Researcher: What surface of the target does this binder cover?

Modeller: It covers a mostly helical face, and a neighbouring loop, of a putative MarR family transcriptional regulator from Rhodococcus. The minibinder has 63 residues and makes contact mainly through its first and third helices. All structures and binding effects here are computed, not measured, and may be mistaken.

Researcher: The target sequence is: MERSRGLPTDRPAVGQLLVRLLHEFRRELSEPMAARGYGDIRPPHLQIFGNIGWDGRRLTEIAARAELSLSAASELINDLEELGYVERVPDARDRRAKLVVPTVRGRQALQDAAVRVAEIERHWGSLVGHDRFDDACYLLSSLLDELNPEGR

The starting binder is: MDERQYQLSLEFVRALMEYARNPSPESERKVVRAAERLKEYAGEEDVKAAIRAYKFYYGDFLN

Binder M1, in a loop, rests against target V115 and E119 and makes a backbone hydrogen bond to E119. How does M to Y at position 1 look for binding?

Modeller: Poor; predicted binding deteriorates, so the starting design stays as the baseline. The variant has no reliable pose. Possibly a rigid ring cannot settle where the flexible methionine lies.

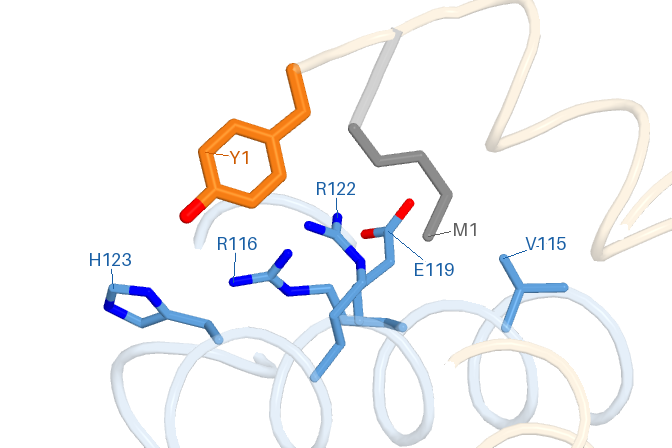
M to Y at binder position 1 near target V115 and E119, with the old side chain gray, the new one orange and target residues blue. In every panel, a dashed line is a polar contact in that particular model; the text counts only contacts that most of the models share.

Researcher: In the third helix, binder Y58 leans on target W54. Would Y to F at position 58 disrupt binding?

Modeller: No, predicted binding looks undisturbed, and the baseline stays. The phenylalanine keeps target W54 and adds L110 and Q111, but binder D60 loses its salt bridge to target R57. The gain and loss may cancel.

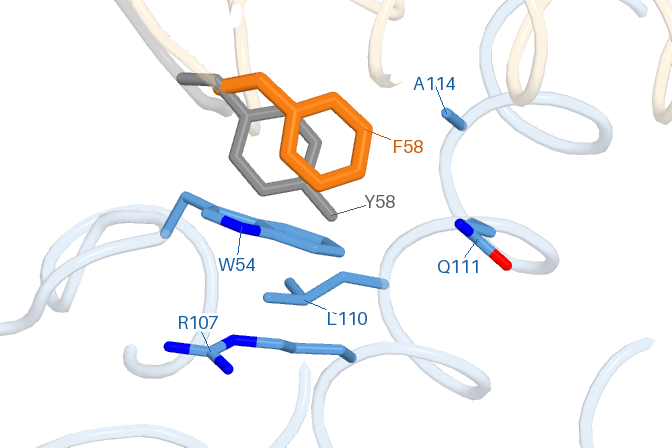
Y to F at binder position 58, with target W54, L110 and Q111.

Researcher: Binder L10, in the first helix, lies against target Q111 and V115. Will the target be bound less tightly after L to T at position 10?

Modeller: Yes, less tightly in the prediction, so leucine stays. No dependable pose emerges. Threonine is shorter, more polar and less suited to a helix, so it probably covers this patch less well.

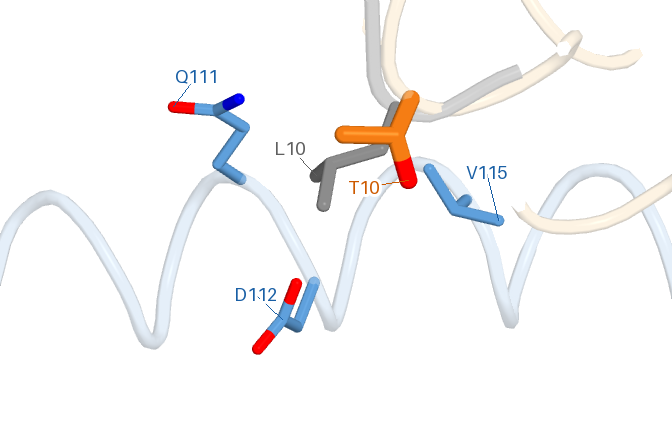
L to T at binder position 10, with target Q111, D112 and V115.

Researcher: Further along that helix, binder M17 contacts target W54 and Q111. Does M to I at position 17 leave binding intact?

Modeller: Yes, and it improves predicted binding, making this design the baseline. The isoleucine contacts only target W54 here, so added contacts do not explain the gain. A less flexible hydrophobic side chain may cost less to hold against the tryptophan.

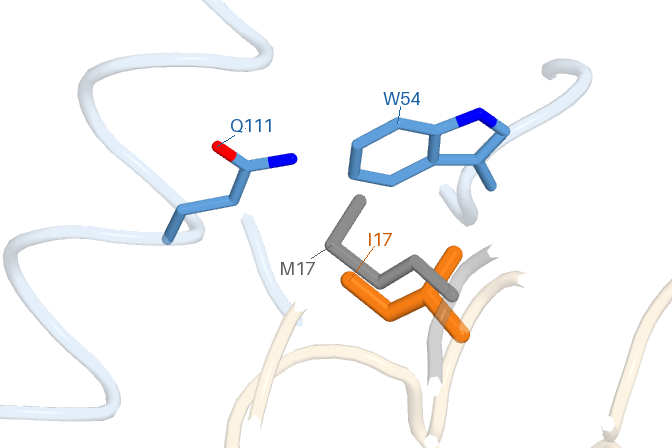
M to I at binder position 17, with target W54 and Q111.

Researcher: Binder V13, also in the first helix, sits on target A114. How does V to R at position 13 look?

Modeller: Very poor; computed binding deteriorates sharply, and valine stays. The binder cannot be placed with confidence. A long, charged side chain probably finds neither room nor a counter-charge in this small nonpolar site.

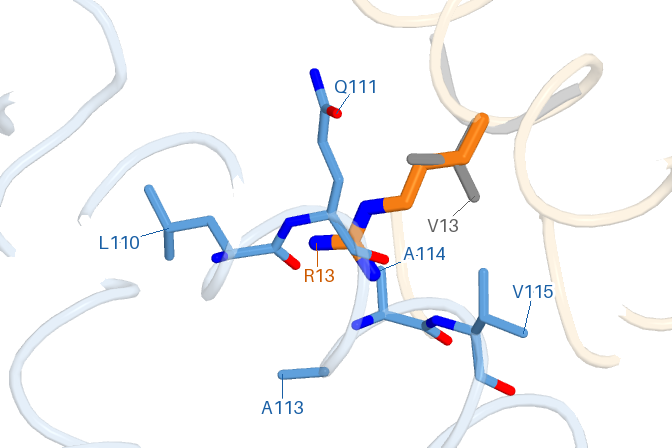
V to R at binder position 13, with the variant laid onto the earlier design's pose near target Q111, A114 and V115.

Researcher: Binder L10 touches target Q111 and V115, while binder F61, in the third helix, touches target G53. Would L to F at position 10 together with F to I at position 61 disrupt binding?

Modeller: Yes, binding is predicted to suffer, and neither swap is kept. Binder F10 retains both partners, but I61 has no stable contact. Binder Y57 gains contact with target V117, while binder R14 stops resting against target Q111. Either swap could be responsible.

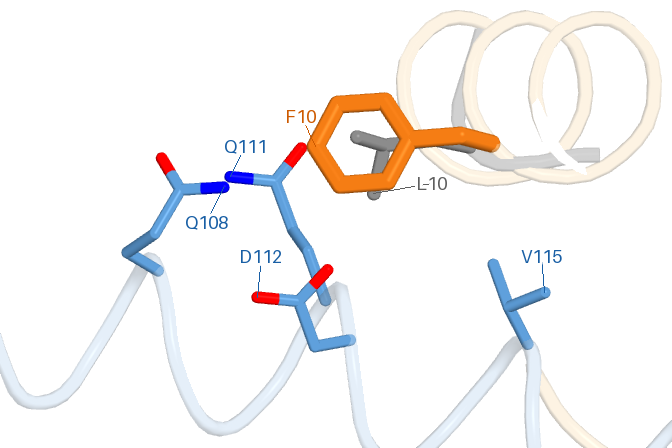
L to F at binder position 10, with target Q111 and V115.

Researcher: Binder A49, in the third helix, meets target A118 and R122. Will the target be bound less tightly after A to Q at position 49, combined with L to G at position 10, over target Q111 and V115?

Modeller: Yes, far less tightly by prediction, so both are dropped. There is no trustworthy pose. Glycine removes the leucine's hydrophobic surface and glutamine may crowd a close approach, but their effects cannot be separated.

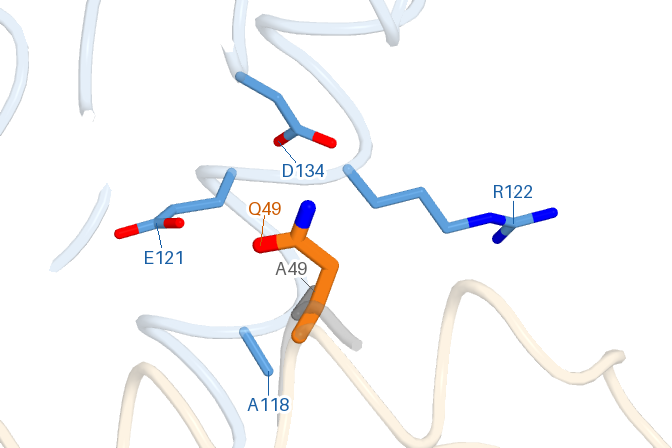
A to Q at binder position 49, with target A118, E121 and R122.

Researcher: Does A to L at position 49 alone, at that same contact with target A118 and R122, leave binding intact?

Modeller: No, it impairs modelled binding, and alanine stays. Leucine keeps both partners and reaches target E121, yet binder E45 and D46 lose their packing against target H130 and R122, respectively. The extra bulk may push that end of the helix away.

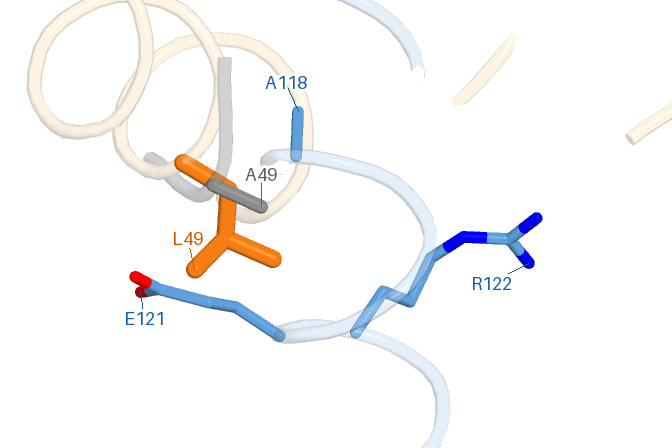
A to L at binder position 49, with target A118, E121 and R122.

Researcher: Binder R21, in the first helix, lies against target W54 and forms a salt bridge with target D55. How does R to I at position 21 look for binding?

Modeller: Very poor; predicted binding falls steeply, so arginine stays. No reliable pose is found. Isoleucine cannot pair with the aspartate and may be too short to reach the tryptophan, whereas arginine does both.

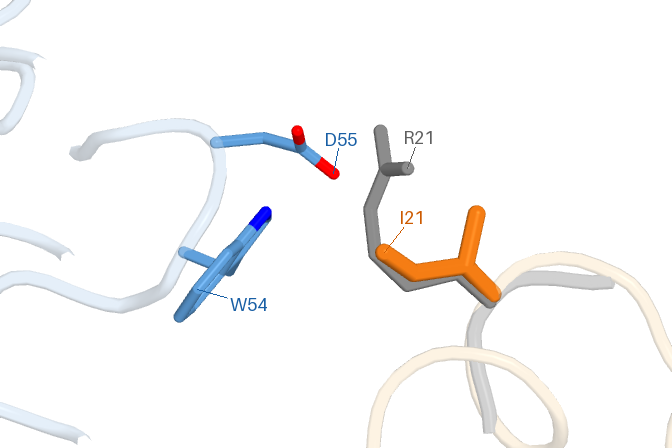
R to I at binder position 21, with the variant laid onto the earlier design's pose beside target W54 and D55.

Researcher: Early in that helix, binder E3 makes a salt bridge with target R36. Would E to Y at position 3 disrupt binding?

Modeller: Yes, binding is expected to weaken, and glutamate stays. The variant's placement is uncertain, but losing the negative charge opposite the arginine is a plausible cause.

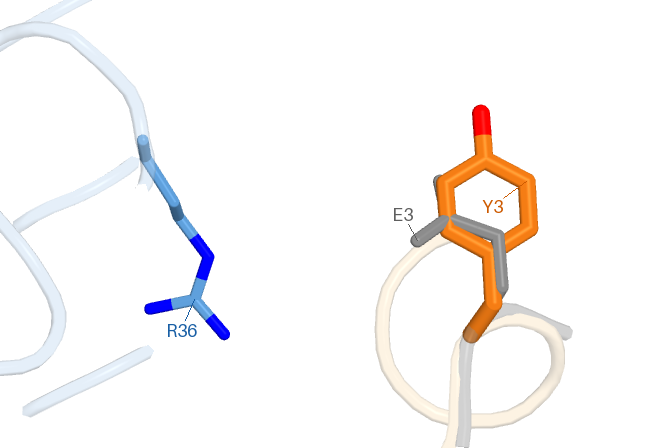
E to Y at binder position 3, with target R36.

Researcher: Binder A53, in the third helix, presses against target A114, V117 and A118. Will the target be bound less tightly after A to G at position 53?

Modeller: No, much more tightly according to the prediction. This design becomes the baseline, carrying I17 and G53. The glycine only grazes those three residues, and binder E45 loses contact with target H130. Although glycine usually destabilizes a helix, removing the methyl group may let the two helices fit together more comfortably.

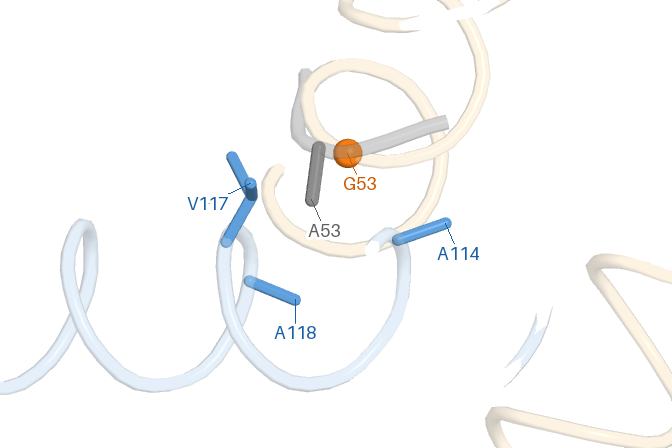
A to G at binder position 53, with target A114, V117 and A118.

Researcher: One turn away, binder A50 just brushes target A118. Does A to W at position 50 leave binding intact?

Modeller: No, it severely impairs predicted binding, and alanine stays. Tryptophan contacts target A114, V115 and A118, binder V13 gains target Q111, and binder E45 is no longer near the like-charged target D134. Those changes look helpful and do not explain the loss. The large ring may wedge the helices apart.

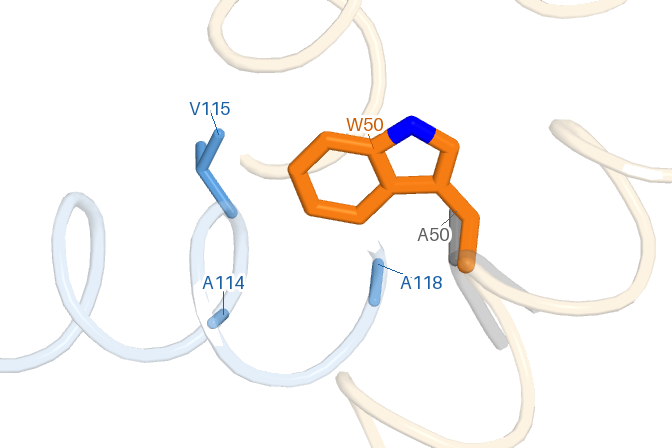
A to W at binder position 50, with target A114, V115 and A118.

Researcher: Binder G53 makes only glancing contact with target A114, V117 and A118. How does G to V at position 53 look?

Modeller: Very poor; modelled binding deteriorates greatly, so glycine stays. Valine engages all three, binder V13 gains target Q111, and binder E45 leaves target D134 for H130. However, binder R52 and F56 lose their packing against target E121 and F25, respectively. Glycine outranks both alanine and valine, suggesting there is little room here.

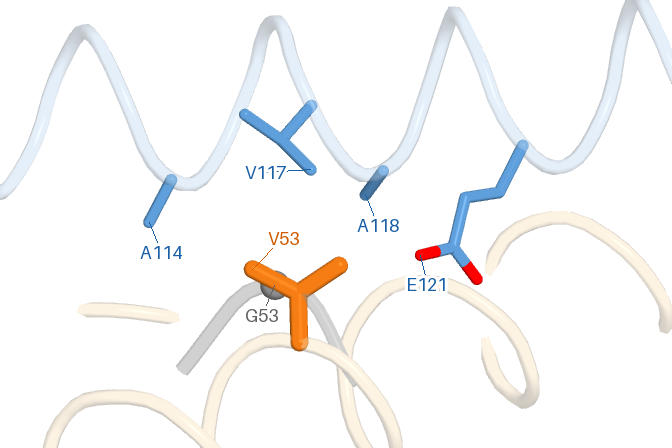
G to V at binder position 53, with target A114, V117, A118 and E121.

Researcher: Binder Y58 still rests on target W54. Would Y to F at position 58 disrupt binding on the present baseline?

Modeller: No, it enhances predicted binding, and F58 joins the baseline. It again contacts target W54, L110 and Q111, this time with no salt bridge lost. Removing the hydroxyl probably suits this partly nonpolar patch, with a benefit that depends on the rest of the binder, which now has I17 and G53.

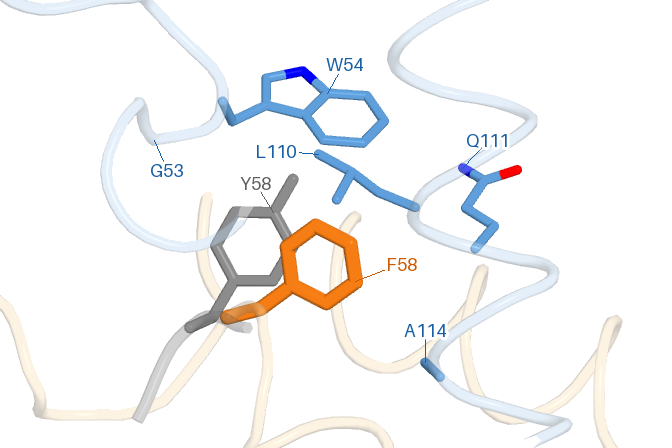
Y to F at binder position 58, with target G53, W54, L110 and Q111.

Researcher: Binder Y54, in the third helix, scarcely reaches target A114. Will the target be bound less tightly after Y to F at position 54?

Modeller: No, about equally tightly in the prediction, so the baseline is unchanged. Phenylalanine makes the same faint contact, suggesting that the hydroxyl matters little to the interface.

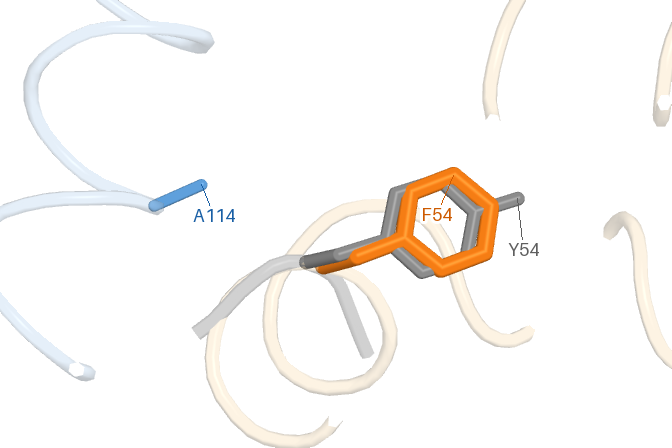
Y to F at binder position 54, with target A114.

Researcher: Binder F61 now skims target R65, as binder Y54 does target A114. Does F to L at position 61 together with Y to F at position 54 leave binding intact?

Modeller: Yes, and computed binding improves, so both enter the baseline. Binder L61 settles against target W54, while binder F54 still hardly meets target A114. Since the swap at 54 is neutral alone, the leucine probably supplies the gain through its hydrophobic contact, though the pair could act together.

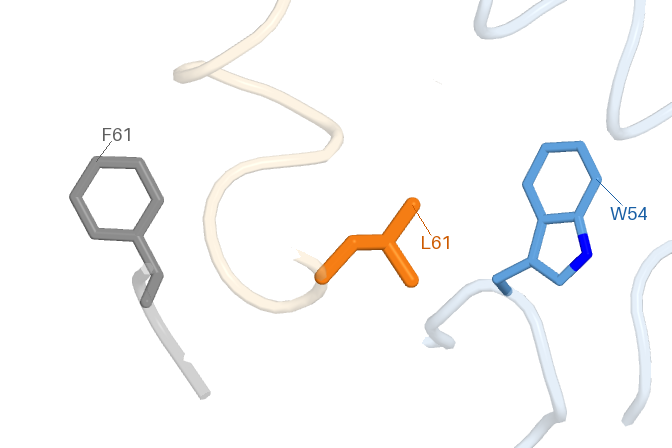
F to L at binder position 61, with the old binder laid onto the new pose beside target W54.

Researcher: Which design ranks highest overall?

Modeller: That one, with I17, G53, F54, F58 and L61. Its predicted binding is far better than the starting design's, and its interface is modelled with confidence. Its sequence is: MDERQYQLSLEFVRALIEYARNPSPESERKVVRAAERLKEYAGEEDVKAAIRGFKFYFGDLLN

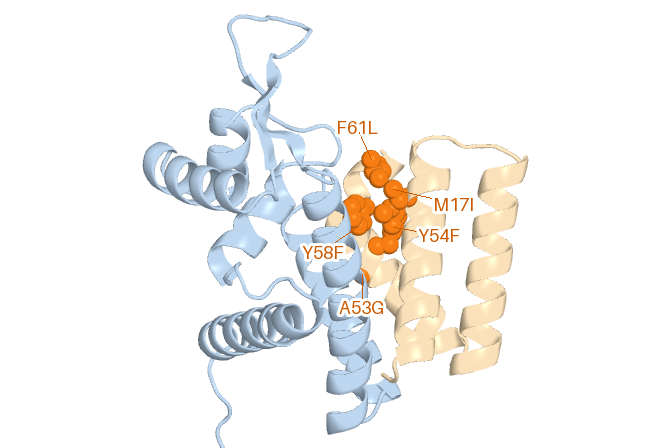
The whole final complex, with the target pale blue, the binder pale orange and side chains that differ from the start as orange spheres.

Researcher: What does this target want from a binder?

Modeller: The predictions favor small side chains where the binder's third helix meets target A114, V117 and A118: glycine at binder position 53 and alanines at 49 and 50. Around target W54 they favor hydrophobic binder residues, namely I17, F58 and probably L61, alongside binder R21, which also pairs with target D55. Binder M1, L10 and V13 provide nonpolar cover for the target helix from Q111 to E119, and binder position 54 accepts either tyrosine or phenylalanine.

They also favor an acidic residue at binder position 3, opposite target R36. The best design has further salt bridges, from binder D46 to target R122, binder R52 to target E121, and binder D60 to target R57 and R65, though no swap probes these directly.

The things to avoid, by these predictions, are bulk at binder positions 49, 50 and 53, a long charged residue at 13, a shorter residue at 10, tyrosine at 1, and loss of the charges at 3 and 21. Where the helices run close, a larger side chain can touch more of the target and still lower predicted binding.